How does a protein grip a surface that offers almost no polar side chains? This site on limonene-1,2-epoxide hydrolase from Polymorphobacter fuscus is made largely of alanine, proline, phenylalanine, leucine and methionine, spread over helices, strands and loops. It has no charged side chains to pair with, and most of its hydrogen-bonding groups belong to the backbone.

The target sequence: MESPVTPLAIVTDFCAAWDRLDWDAIHAHLAENLLYHNVPMAPVAGLAAFKAFYAAFPVTEAAFEIHHIAANGPVVMTERTDRFRLGETTIVIRVMGVFEIGNGKIAVWRDYFDLAEFSRQMPTELA

Our starting binder, a nanobody: QVQLVESGGGLVQPGRSLRLSCAASGYDISDDNTAWYRQAPGKQRELVASIILEVFKYYADSVKGRFTISRDNGKNTVYLQMNSLKPEDTAVYYCNVASGNYWGQGTQVTVSS

This is the structural model for those sequences.
Amino acid sequence: MESPVTPLAIVTDFCAAWDRLDWDAIHAHLAENLLYHNVPMAPVAGLAAFKAFYAAFPVTEAAFEIHHIAANGPVVMTERTDRFRLGETTIVIRVMGVFEIGNGKIAVWRDYFDLAEFSRQMPTELA
Amino acid sequence: QVQLVESGGGLVQPGRSLRLSCAASGYDISDDNTAWYRQAPGKQRELVASIILEVFKYYADSVKGRFTISRDNGKNTVYLQMNSLKPEDTAVYYCNVASGNYWGQGTQVTVSS
């Protein structure tokens, strides 16, 4: 019998899928009833809405650099620096994330970050 | 019940401008990722512009410098200002709110001589 994949391994593999921007792998880690919440923003309910979110935020590169990771049963917490490439802009977000694992998939993903830090990096309208 | 109602489309000559509006009801769009898409006959729907948190704006290469997305959170409305319109911009334009994957019914924009 194979041992179950641990919550820590699931989240580690999920972040690695982002480093490759492997959408098939990213989506395969997520539950159909996913609750995805960038805490300064509105929560995103369901995998279909998650896909719509990233369709409207069409990054071409990503990297989730994990500084610290800890698991408490089915809950995994990470301190990360996330990097995204959108057009010619690179966005860097320092994030504390919480993941809740159910049935071998991420059912809840909450990211806490400084909204002002994120907002200062956004392109402004050109003169 | 969440509804998105687009308006402001029409028939215009090349080089003219239109302003599209997407009024949302039953859902507060202030903290969401909202977007405009378009679909020309026989083509796939494509992202035109998106706006997150009133400050992050993304534009497709084909519309950069001509189109501006904005949002008035007090009116719960997303706008698309379309300047220097070209025949290639002819399409049905749809509003999208990502968090619930909500879509409007679309508004037709036709750019023709």

All structures and binding changes here are computed predictions, not measurements. Numbering is sequential along each chain, with no antibody scheme. Target residues are always called so, and the rest are the binder's. Each design mutates the current lead, the best binder so far, which at first is the starting nanobody.

## Design 1

In the modelled complex, the variant with Asp31 to Lys, Ser50 to Arg and Ser99 to Met binds far less favorably than the current lead. All three original residues hydrogen-bond to the target backbone: Asp31 at target Ala42, Ser50 at target Ala56, and Ser99 at target Pro43 and Ala45. The variant cannot be placed reliably, perhaps because long side chains do not fit where the serines sit.

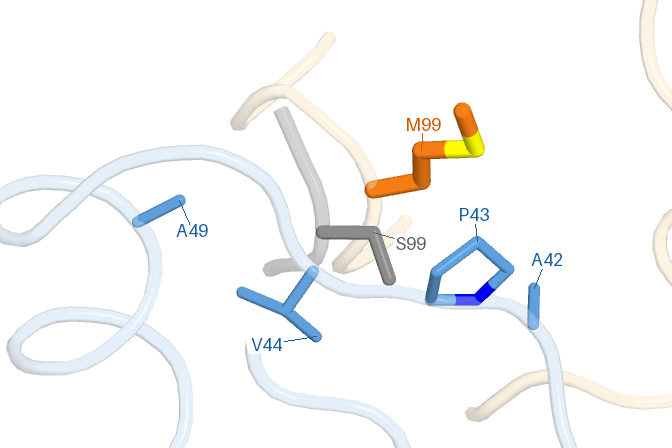
Ser99 to Met, with the old side chain gray, the new one orange, and target Ala42, Pro43, Val44 and Ala49 blue. Here and below, any dashes link polar atoms that lie close in one sampled model; the text goes by what most predictions agree on, which may be fewer bonds.

## Design 2

Change Asn33 to Phe, Ala35 to Trp and Phe56 to Ile, and the predicted binding ends up much weaker. In the lead, Phe56 of CDR2 lies among target Phe57, Leu86, Ile91, Met122 and Pro123. No dependable complex emerges, so we can only suspect the loss of that ring or crowding from two new rings in CDR1.

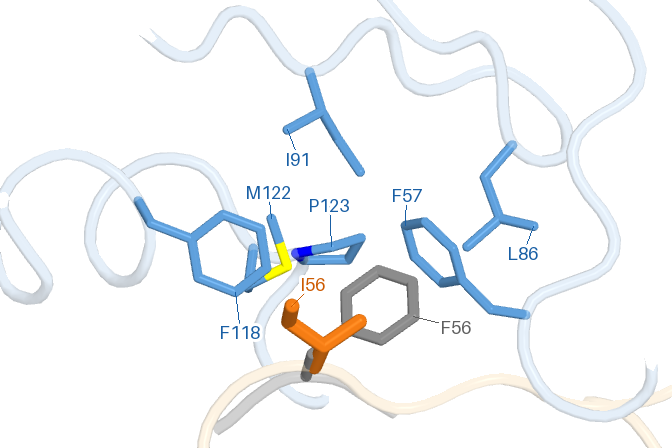
Phe56 to Ile, overlaid on the lead's pose near target Phe57, Leu86, Ile91 and Met122.

## Design 3

For Asn33 to Leu, Val55 to Asn and Ser99 to Asn, the prediction is a likely tighter binder. Position 33 trades a hydrogen bond to the target backbone for nonpolar contact spanning target Phe53, Ala56 and Phe57. Asn55 loses valine's contact with target Ser119, while Asn99 stays against target Val44 without serine's hydrogen bonds. Burying leucine beside two aromatic rings plausibly outweighs these losses. This becomes the current lead.

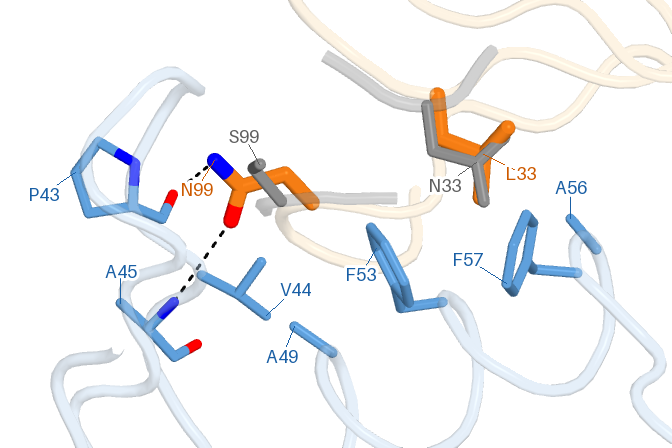
Ser99 to Asn and Asn33 to Leu, with target Val44, Phe53, Ala56 and Phe57.

## Design 4

The variant with Ile52 to Val, Phe56 to Gln and Tyr58 to Trp probably binds worse, as modelled. Ile52 rests against target Met41 and Phe53, whereas the shorter valine only grazes the target. Gln56 reaches target Ser119 and Met122, and Trp58 keeps tyrosine's partners, target Pro58 and Leu86. Poorer nonpolar burial at 52 and 56 is a reasonable explanation.

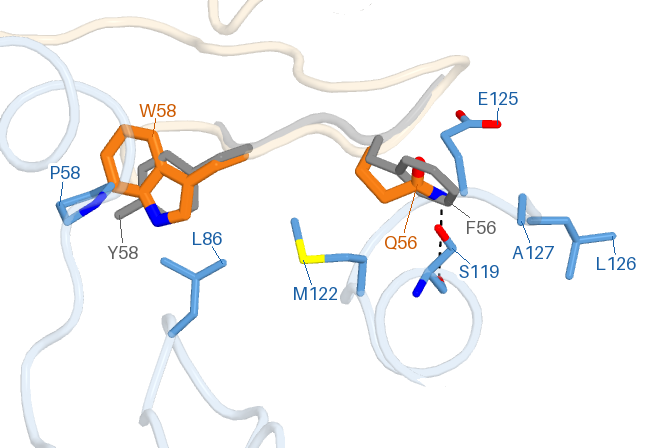
Phe56 to Gln and Tyr58 to Trp, with target Pro58, Leu86, Ser119 and Met122.

## Design 5

Given Tyr59 to Lys, Ala98 to Phe and Asn99 to Asp, binding is expected to fall far short of the current lead's. Tyr59 is peripheral, but Ala98 in CDR3 sits against target Ala52 and Phe53. A phenyl ring may not fit there, although the variant's position is too uncertain to confirm this.

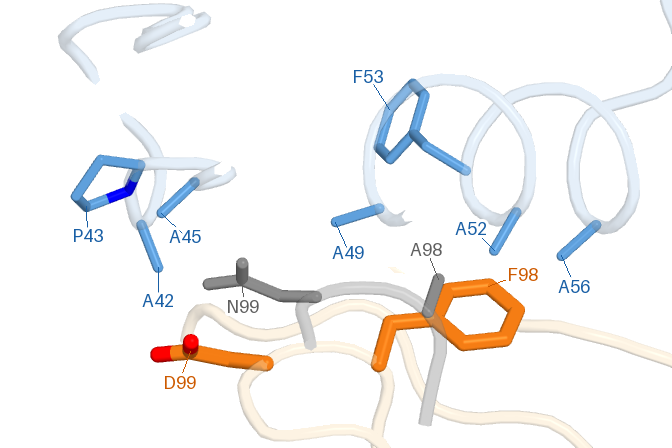
Ala98 to Phe and Asn99 to Asp, with target Ala42, Ala52 and Phe53.

## Design 6

Together, Ala35 to Ser, Phe56 to Tyr and Asn99 to Phe greatly weaken predicted binding. In the lead, Ala35 skims target Ala56, Phe56 meets target Met122, and Asn99 meets target Val44. With no trustworthy arrangement to inspect, a buried hydroxyl at 56 and excess bulk at 99 both remain possible causes.

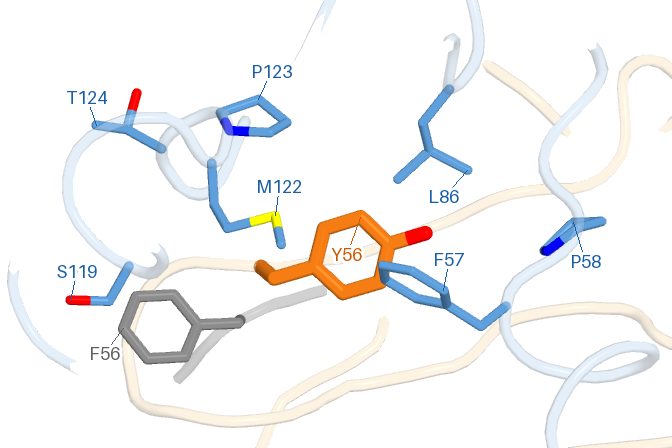
Phe56 to Tyr, with target Phe57, Leu86 and Met122.

## Design 7

In the computed complex, the variant with Asp31 to Leu, Lys57 to Thr and Asn99 to Asp binds about as favorably as the current lead. Leu31 only brushes the target, Thr57 makes no lasting contact, and Asp99 still meets target Val44. Phe56 gains target Phe118 as Ala98 loses target Phe53. Aspartate seems tolerable at 99, which shifts suspicion in design 5 toward the other two mutations. The lead is unchanged.

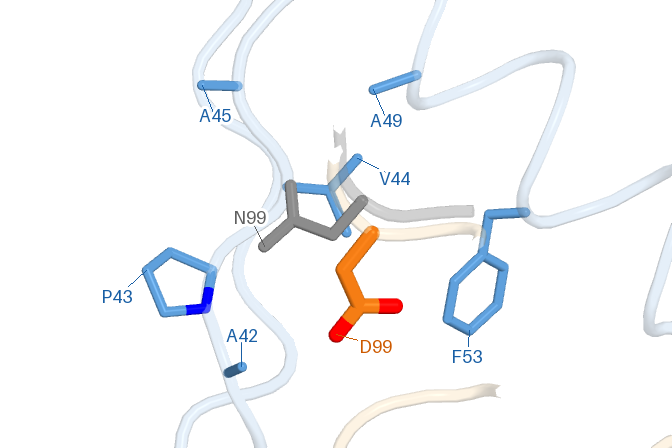
Asn99 to Asp, with target Ala42, Pro43, Val44 and Ala45.

## Design 8

Change Asp31 to Leu, Ile52 to Leu and Asn101 to Asp, and we get a stronger predicted binder. Leu31 reaches target Leu115, and Leu52 keeps target Met41 while exchanging target Phe53 for target Phe57 and Phe118. Asn55 gains a hydrogen bond to the backbone of target Ser119, though Asp101 lets go of target Ala49 and Ala52. Since Leu31 brings no evident gain in design 7, leucine's different branching at 52 is an attractive but unproven explanation. All three mutations carry forward.

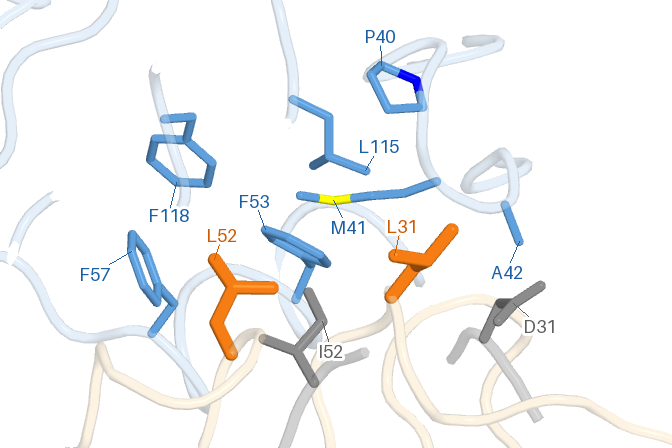
Ile52 to Leu and Asp31 to Leu, with target Met41, Phe57, Leu115 and Phe118.

## Design 9

For Tyr27 to Phe, Leu53 to Arg and Lys57 to Phe, the prediction is a binder likely much looser than the current lead. Leu53 covers target Leu115, Phe118 and Ser119; arginine instead hydrogen-bonds to the backbone of target Pro40. Leu33 and Leu52 also lose target Phe57. The new contacts, including the binder's Phe57 against target Thr124, apparently cannot repay the lost hydrophobic packing.

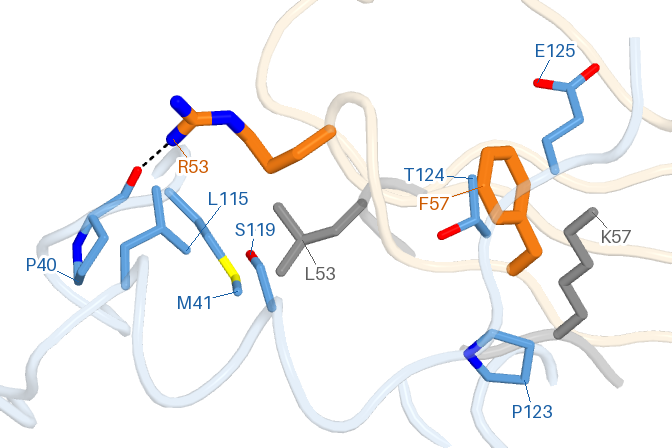
Leu53 to Arg and Lys57 to Phe, with target Pro40, Leu115, Ser119 and Thr124.

## Design 10

The variant with Thr34 to Val, Leu53 to Ile and Lys57 to Thr probably binds better, according to the prediction. Ile53 keeps target Leu115 and swaps target Phe118 and Ser119 for target Met41, while positions 34 and 57 make little or no contact. Asn55 loses its hydrogen bond, but Leu31 gains a backbone-to-backbone one with target Ala42, and Ser50 settles against target Ala56. The benefit may come from a subtle reseating of the loops. This is now the current lead.

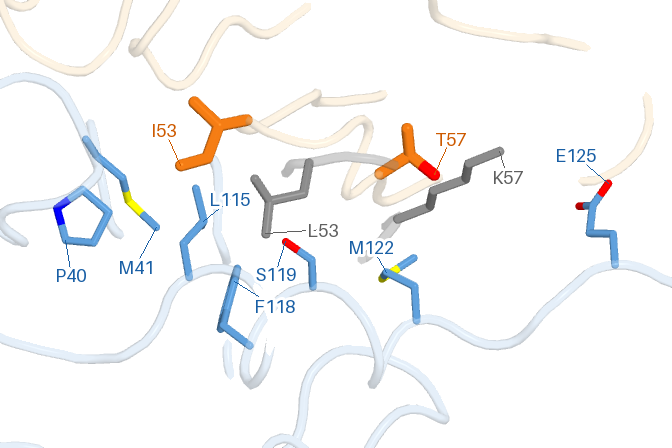
Leu53 to Ile and Lys57 to Thr, with target Met41, Leu115 and Met122.

## Design 11

Given Ser50 to Asp, Phe56 to Leu and Gly100 to Tyr, the variant is expected to bind far less well than the current lead. Ser50 hydrogen-bonds to the backbone of target Ala56, and Phe56 now nestles among target Leu86, Ile91, Phe118 and Met122. The new geometry is unresolved, but burying a carboxylate and shrinking that large side chain could both be costly.

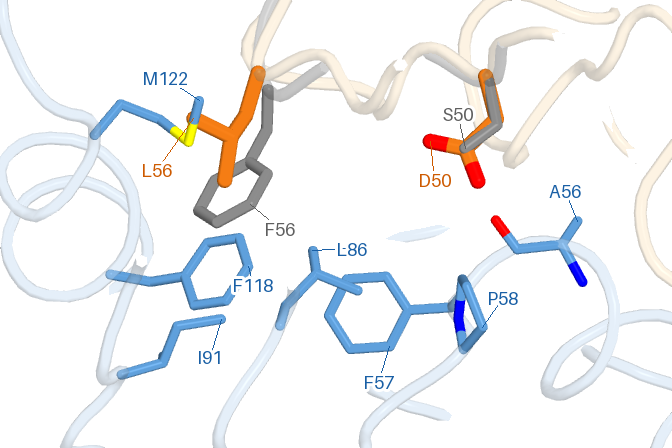
Phe56 to Leu and Ser50 to Asp, overlaid on the lead's pose near target Ala56, Leu86 and Phe118.

## Design 12

The computed effect of Tyr58 to Val, Asn99 to Leu and Gly100 to Ser is to weaken binding sharply. Val58 keeps target Pro58 but no longer reaches target Leu86. Leu99 touches target Ala42, Val44 and Phe53, yet forfeits the hydrogen bond that Asn99 now makes to the backbone of target Ala42. Ser100 stays marginal. Extra nonpolar contact at 99 seems unable to offset these losses.

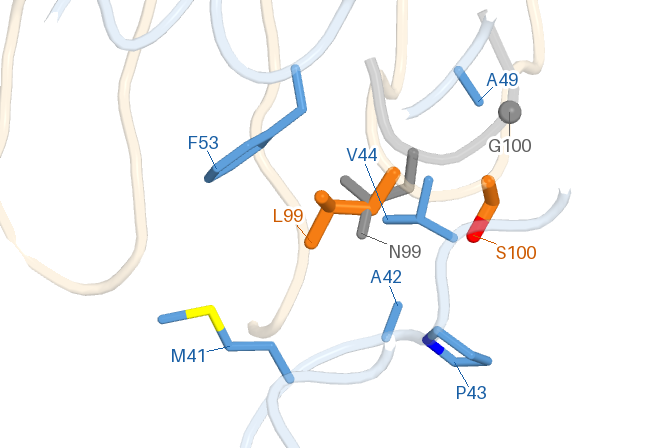
Asn99 to Leu and Gly100 to Ser, with target Ala42, Val44, Ala49 and Phe53.

## Design 13

Modelled with the target, the variant with Leu31 to Gln, Ile53 to Thr and Ala98 to Tyr binds far less favorably. Positions 31 and 53 both lose target Met41, and the backbone bond from 31 to target Ala42 disappears. Tyr98 meets target Ala52 and Ala56 but loses target Phe53. More polar residues probably suit the methionine poorly, and tyrosine's bulk may add to the problem.

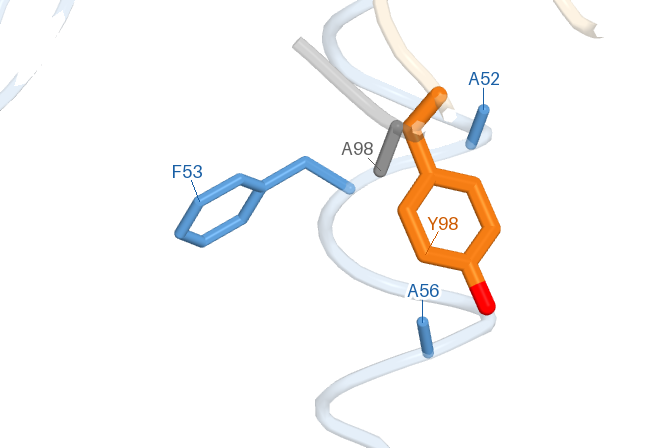
Ala98 to Tyr, with target Ala52, Phe53 and Ala56.

## Design 14

Change Leu33 to Tyr, Phe56 to Gly and Asp101 to Asn, and the binder comes out much weaker in the prediction. No convincing binding mode appears. Earlier leads carry Asn101, so the likelier causes are tyrosine crowding target Phe53 and Ala56, or glycine vacating the hydrophobic patch that Phe56 covers.

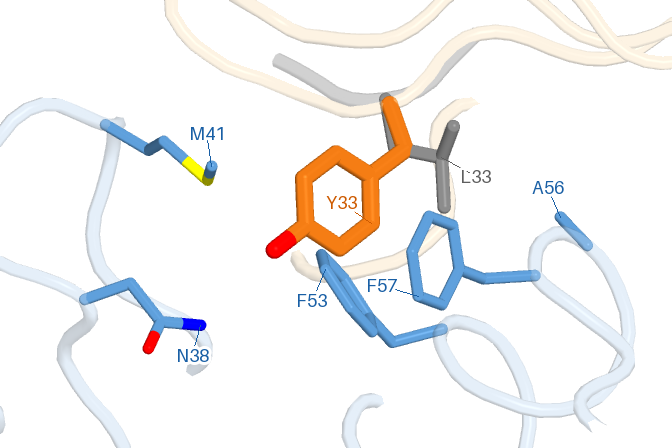
Leu33 to Tyr, overlaid on the lead's pose near target Phe53, Ala56 and Phe57.

## Design 15

For Asp32 to Ile, Leu33 to Val and Ser50 to Leu, much looser binding is predicted. Asp32 has little contact to lose. Valine may be too short to span target Phe53 and Ala56, and leucine lacks the hydroxyl that lets Ser50 bond to the target backbone. These are inferences, since the variant has no well-defined placement.

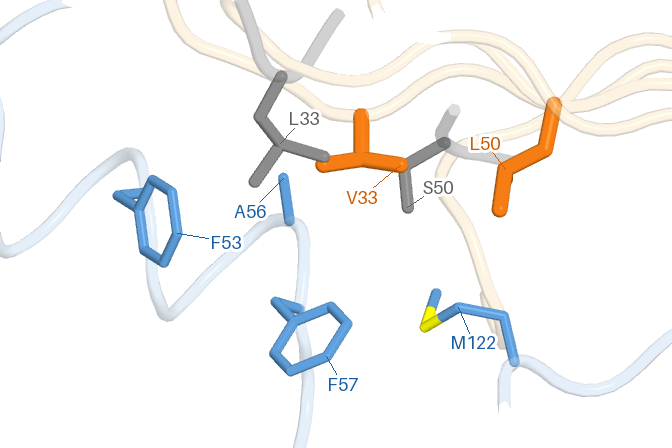
Leu33 to Val and Ser50 to Leu, with target Phe53, Ala56 and Phe57.

## Design 16

The variant with Leu31 to Val, Ser50 to Tyr and Tyr58 to Pro probably binds far worse, as computed. Its contacts cannot be read with confidence. Tyrosine may overfill the space beside target Ala56, while proline removes the ring lying on target Pro58 and Leu86 and could distort the binder's backbone.

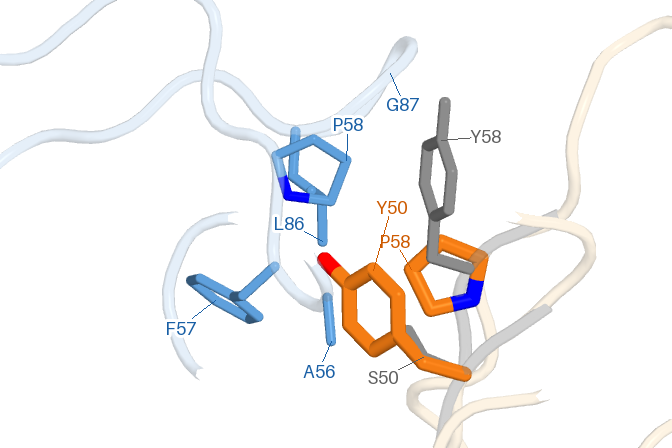
Tyr58 to Pro and Ser50 to Tyr, overlaid on the lead's pose near target Ala56, Pro58 and Leu86.

## Design 17

Given Ser50 to Phe, Ile53 to Trp and Ala98 to Ile, expected binding falls far below the current lead's. Each mutation enlarges a residue already in contact: 50 with target Ala56, 53 with target Met41 and Leu115, and 98 with target Ala52 and Phe53. Overpacking is plausible, though there is no reliable complex to show it.

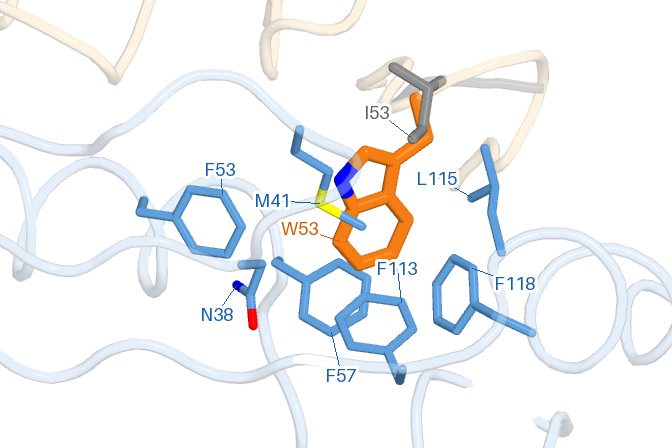
Ile53 to Trp, overlaid on the lead's pose near target Met41, Leu115 and Phe118.

## Design 18

Together, Leu31 to Tyr, Leu52 to Pro and Phe56 to Arg severely weaken modelled binding. In the lead, Leu52 contacts target Met41, Phe53, Phe57 and Phe118, between the patches held by Leu31 and Phe56. The variant finds no clear seat, perhaps because proline disrupts CDR2 and arginine brings charge into nonpolar surroundings.

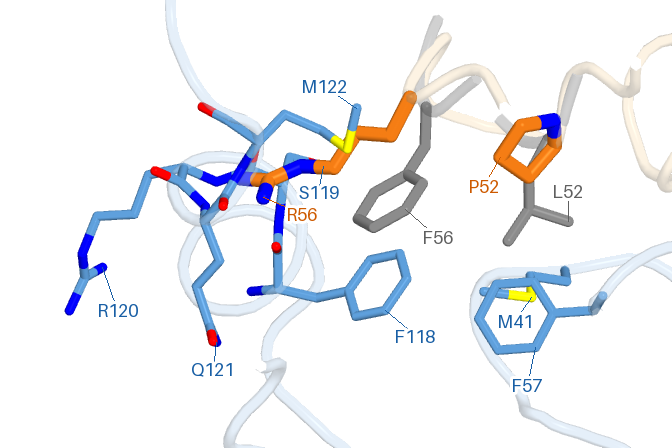
Phe56 to Arg and Leu52 to Pro, overlaid on the lead's pose near target Met41, Phe57, Phe118 and Met122.

## Design 19

In the predicted complex, the variant with Leu33 to Gln, Ser50 to Arg and Phe56 to Gln binds far less favorably than the current lead. Amides replace the hydrophobic groups facing target Phe53 and Phe118, and a long cation replaces the serine beside target Ala56. The arrangement is uncertain, but stripping water from these groups would probably earn little in return.

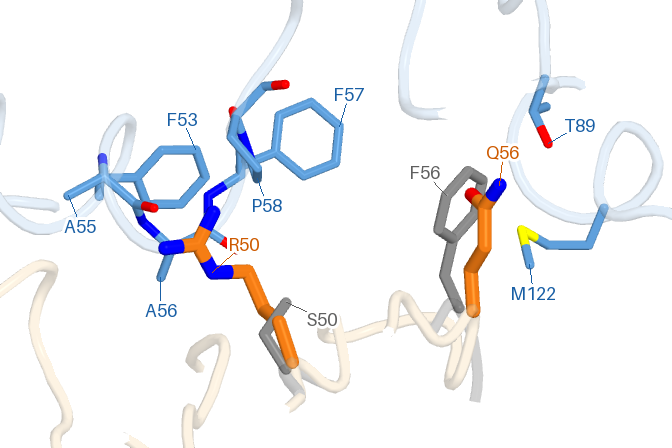
Phe56 to Gln and Ser50 to Arg, overlaid on the lead's pose near target Ala56, Phe57 and Met122.

## What the predictions favor

The best overall is design 10, with a confidently modelled interface and far better predicted binding than the start. It accumulates Leu31, Leu33, Val34, Leu52, Ile53, Asn55, Thr57, Asn99 and Asp101.

Its sequence: QVQLVESGGGLVQPGRSLRLSCAASGYDISLDLVAWYRQAPGKQRELVASILIENFTYYADSVKGRFTISRDNGKNTVYLQMNSLKPEDTAVYYCNVANGDYWGQGTQVTVSS

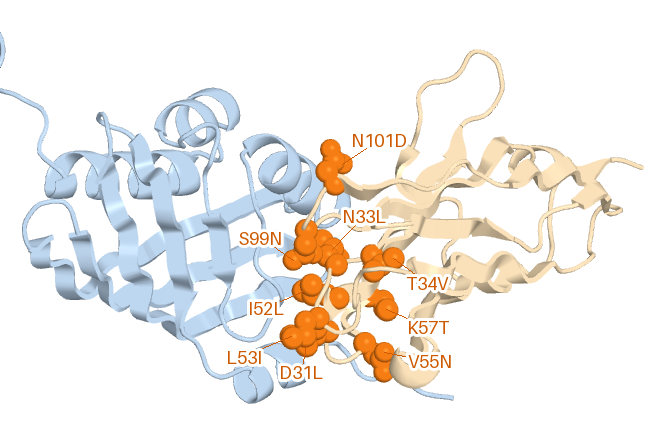
The final complex, with the target pale blue, the binder pale orange, and side chains that differ from the start as orange spheres.

Because mutations always come in groups, preferences at single positions are inferences. The predictions favor medium aliphatic side chains over the middle of the site: Leu33 and Leu52 around target Phe53 and Phe57, with Leu31 and Ile53 at target Met41. Beside them they favor aromatic rings, Phe56 against target Leu86, Ile91, Phe118 and Met122, and Tyr58 across target Pro58 and Leu86. Framework Leu47 adds packing at target Ala56 and Pro58, Glu54 at target Leu115 and Ser119, and Asp101, back in contact, at target Ala49 and Ala52.

They also favor keeping Ser50 and Ala98 small, and position 99 compact and polar. The hydrogen bonds all go to the target's backbone, from Ser50 to target Ala56, and from Asn99 and the main chain of Leu31 to target Ala42.

The changes to avoid are those found only in designs predicted to bind worse: enlarging 50 or 98, replacing Phe56 or Tyr58, putting an aromatic ring at 33 or 53, making 53 polar or charged, and placing a large hydrophobic residue at 99. Even on so greasy a surface, the predictions favor nonpolar side chains only where their size and shape fit.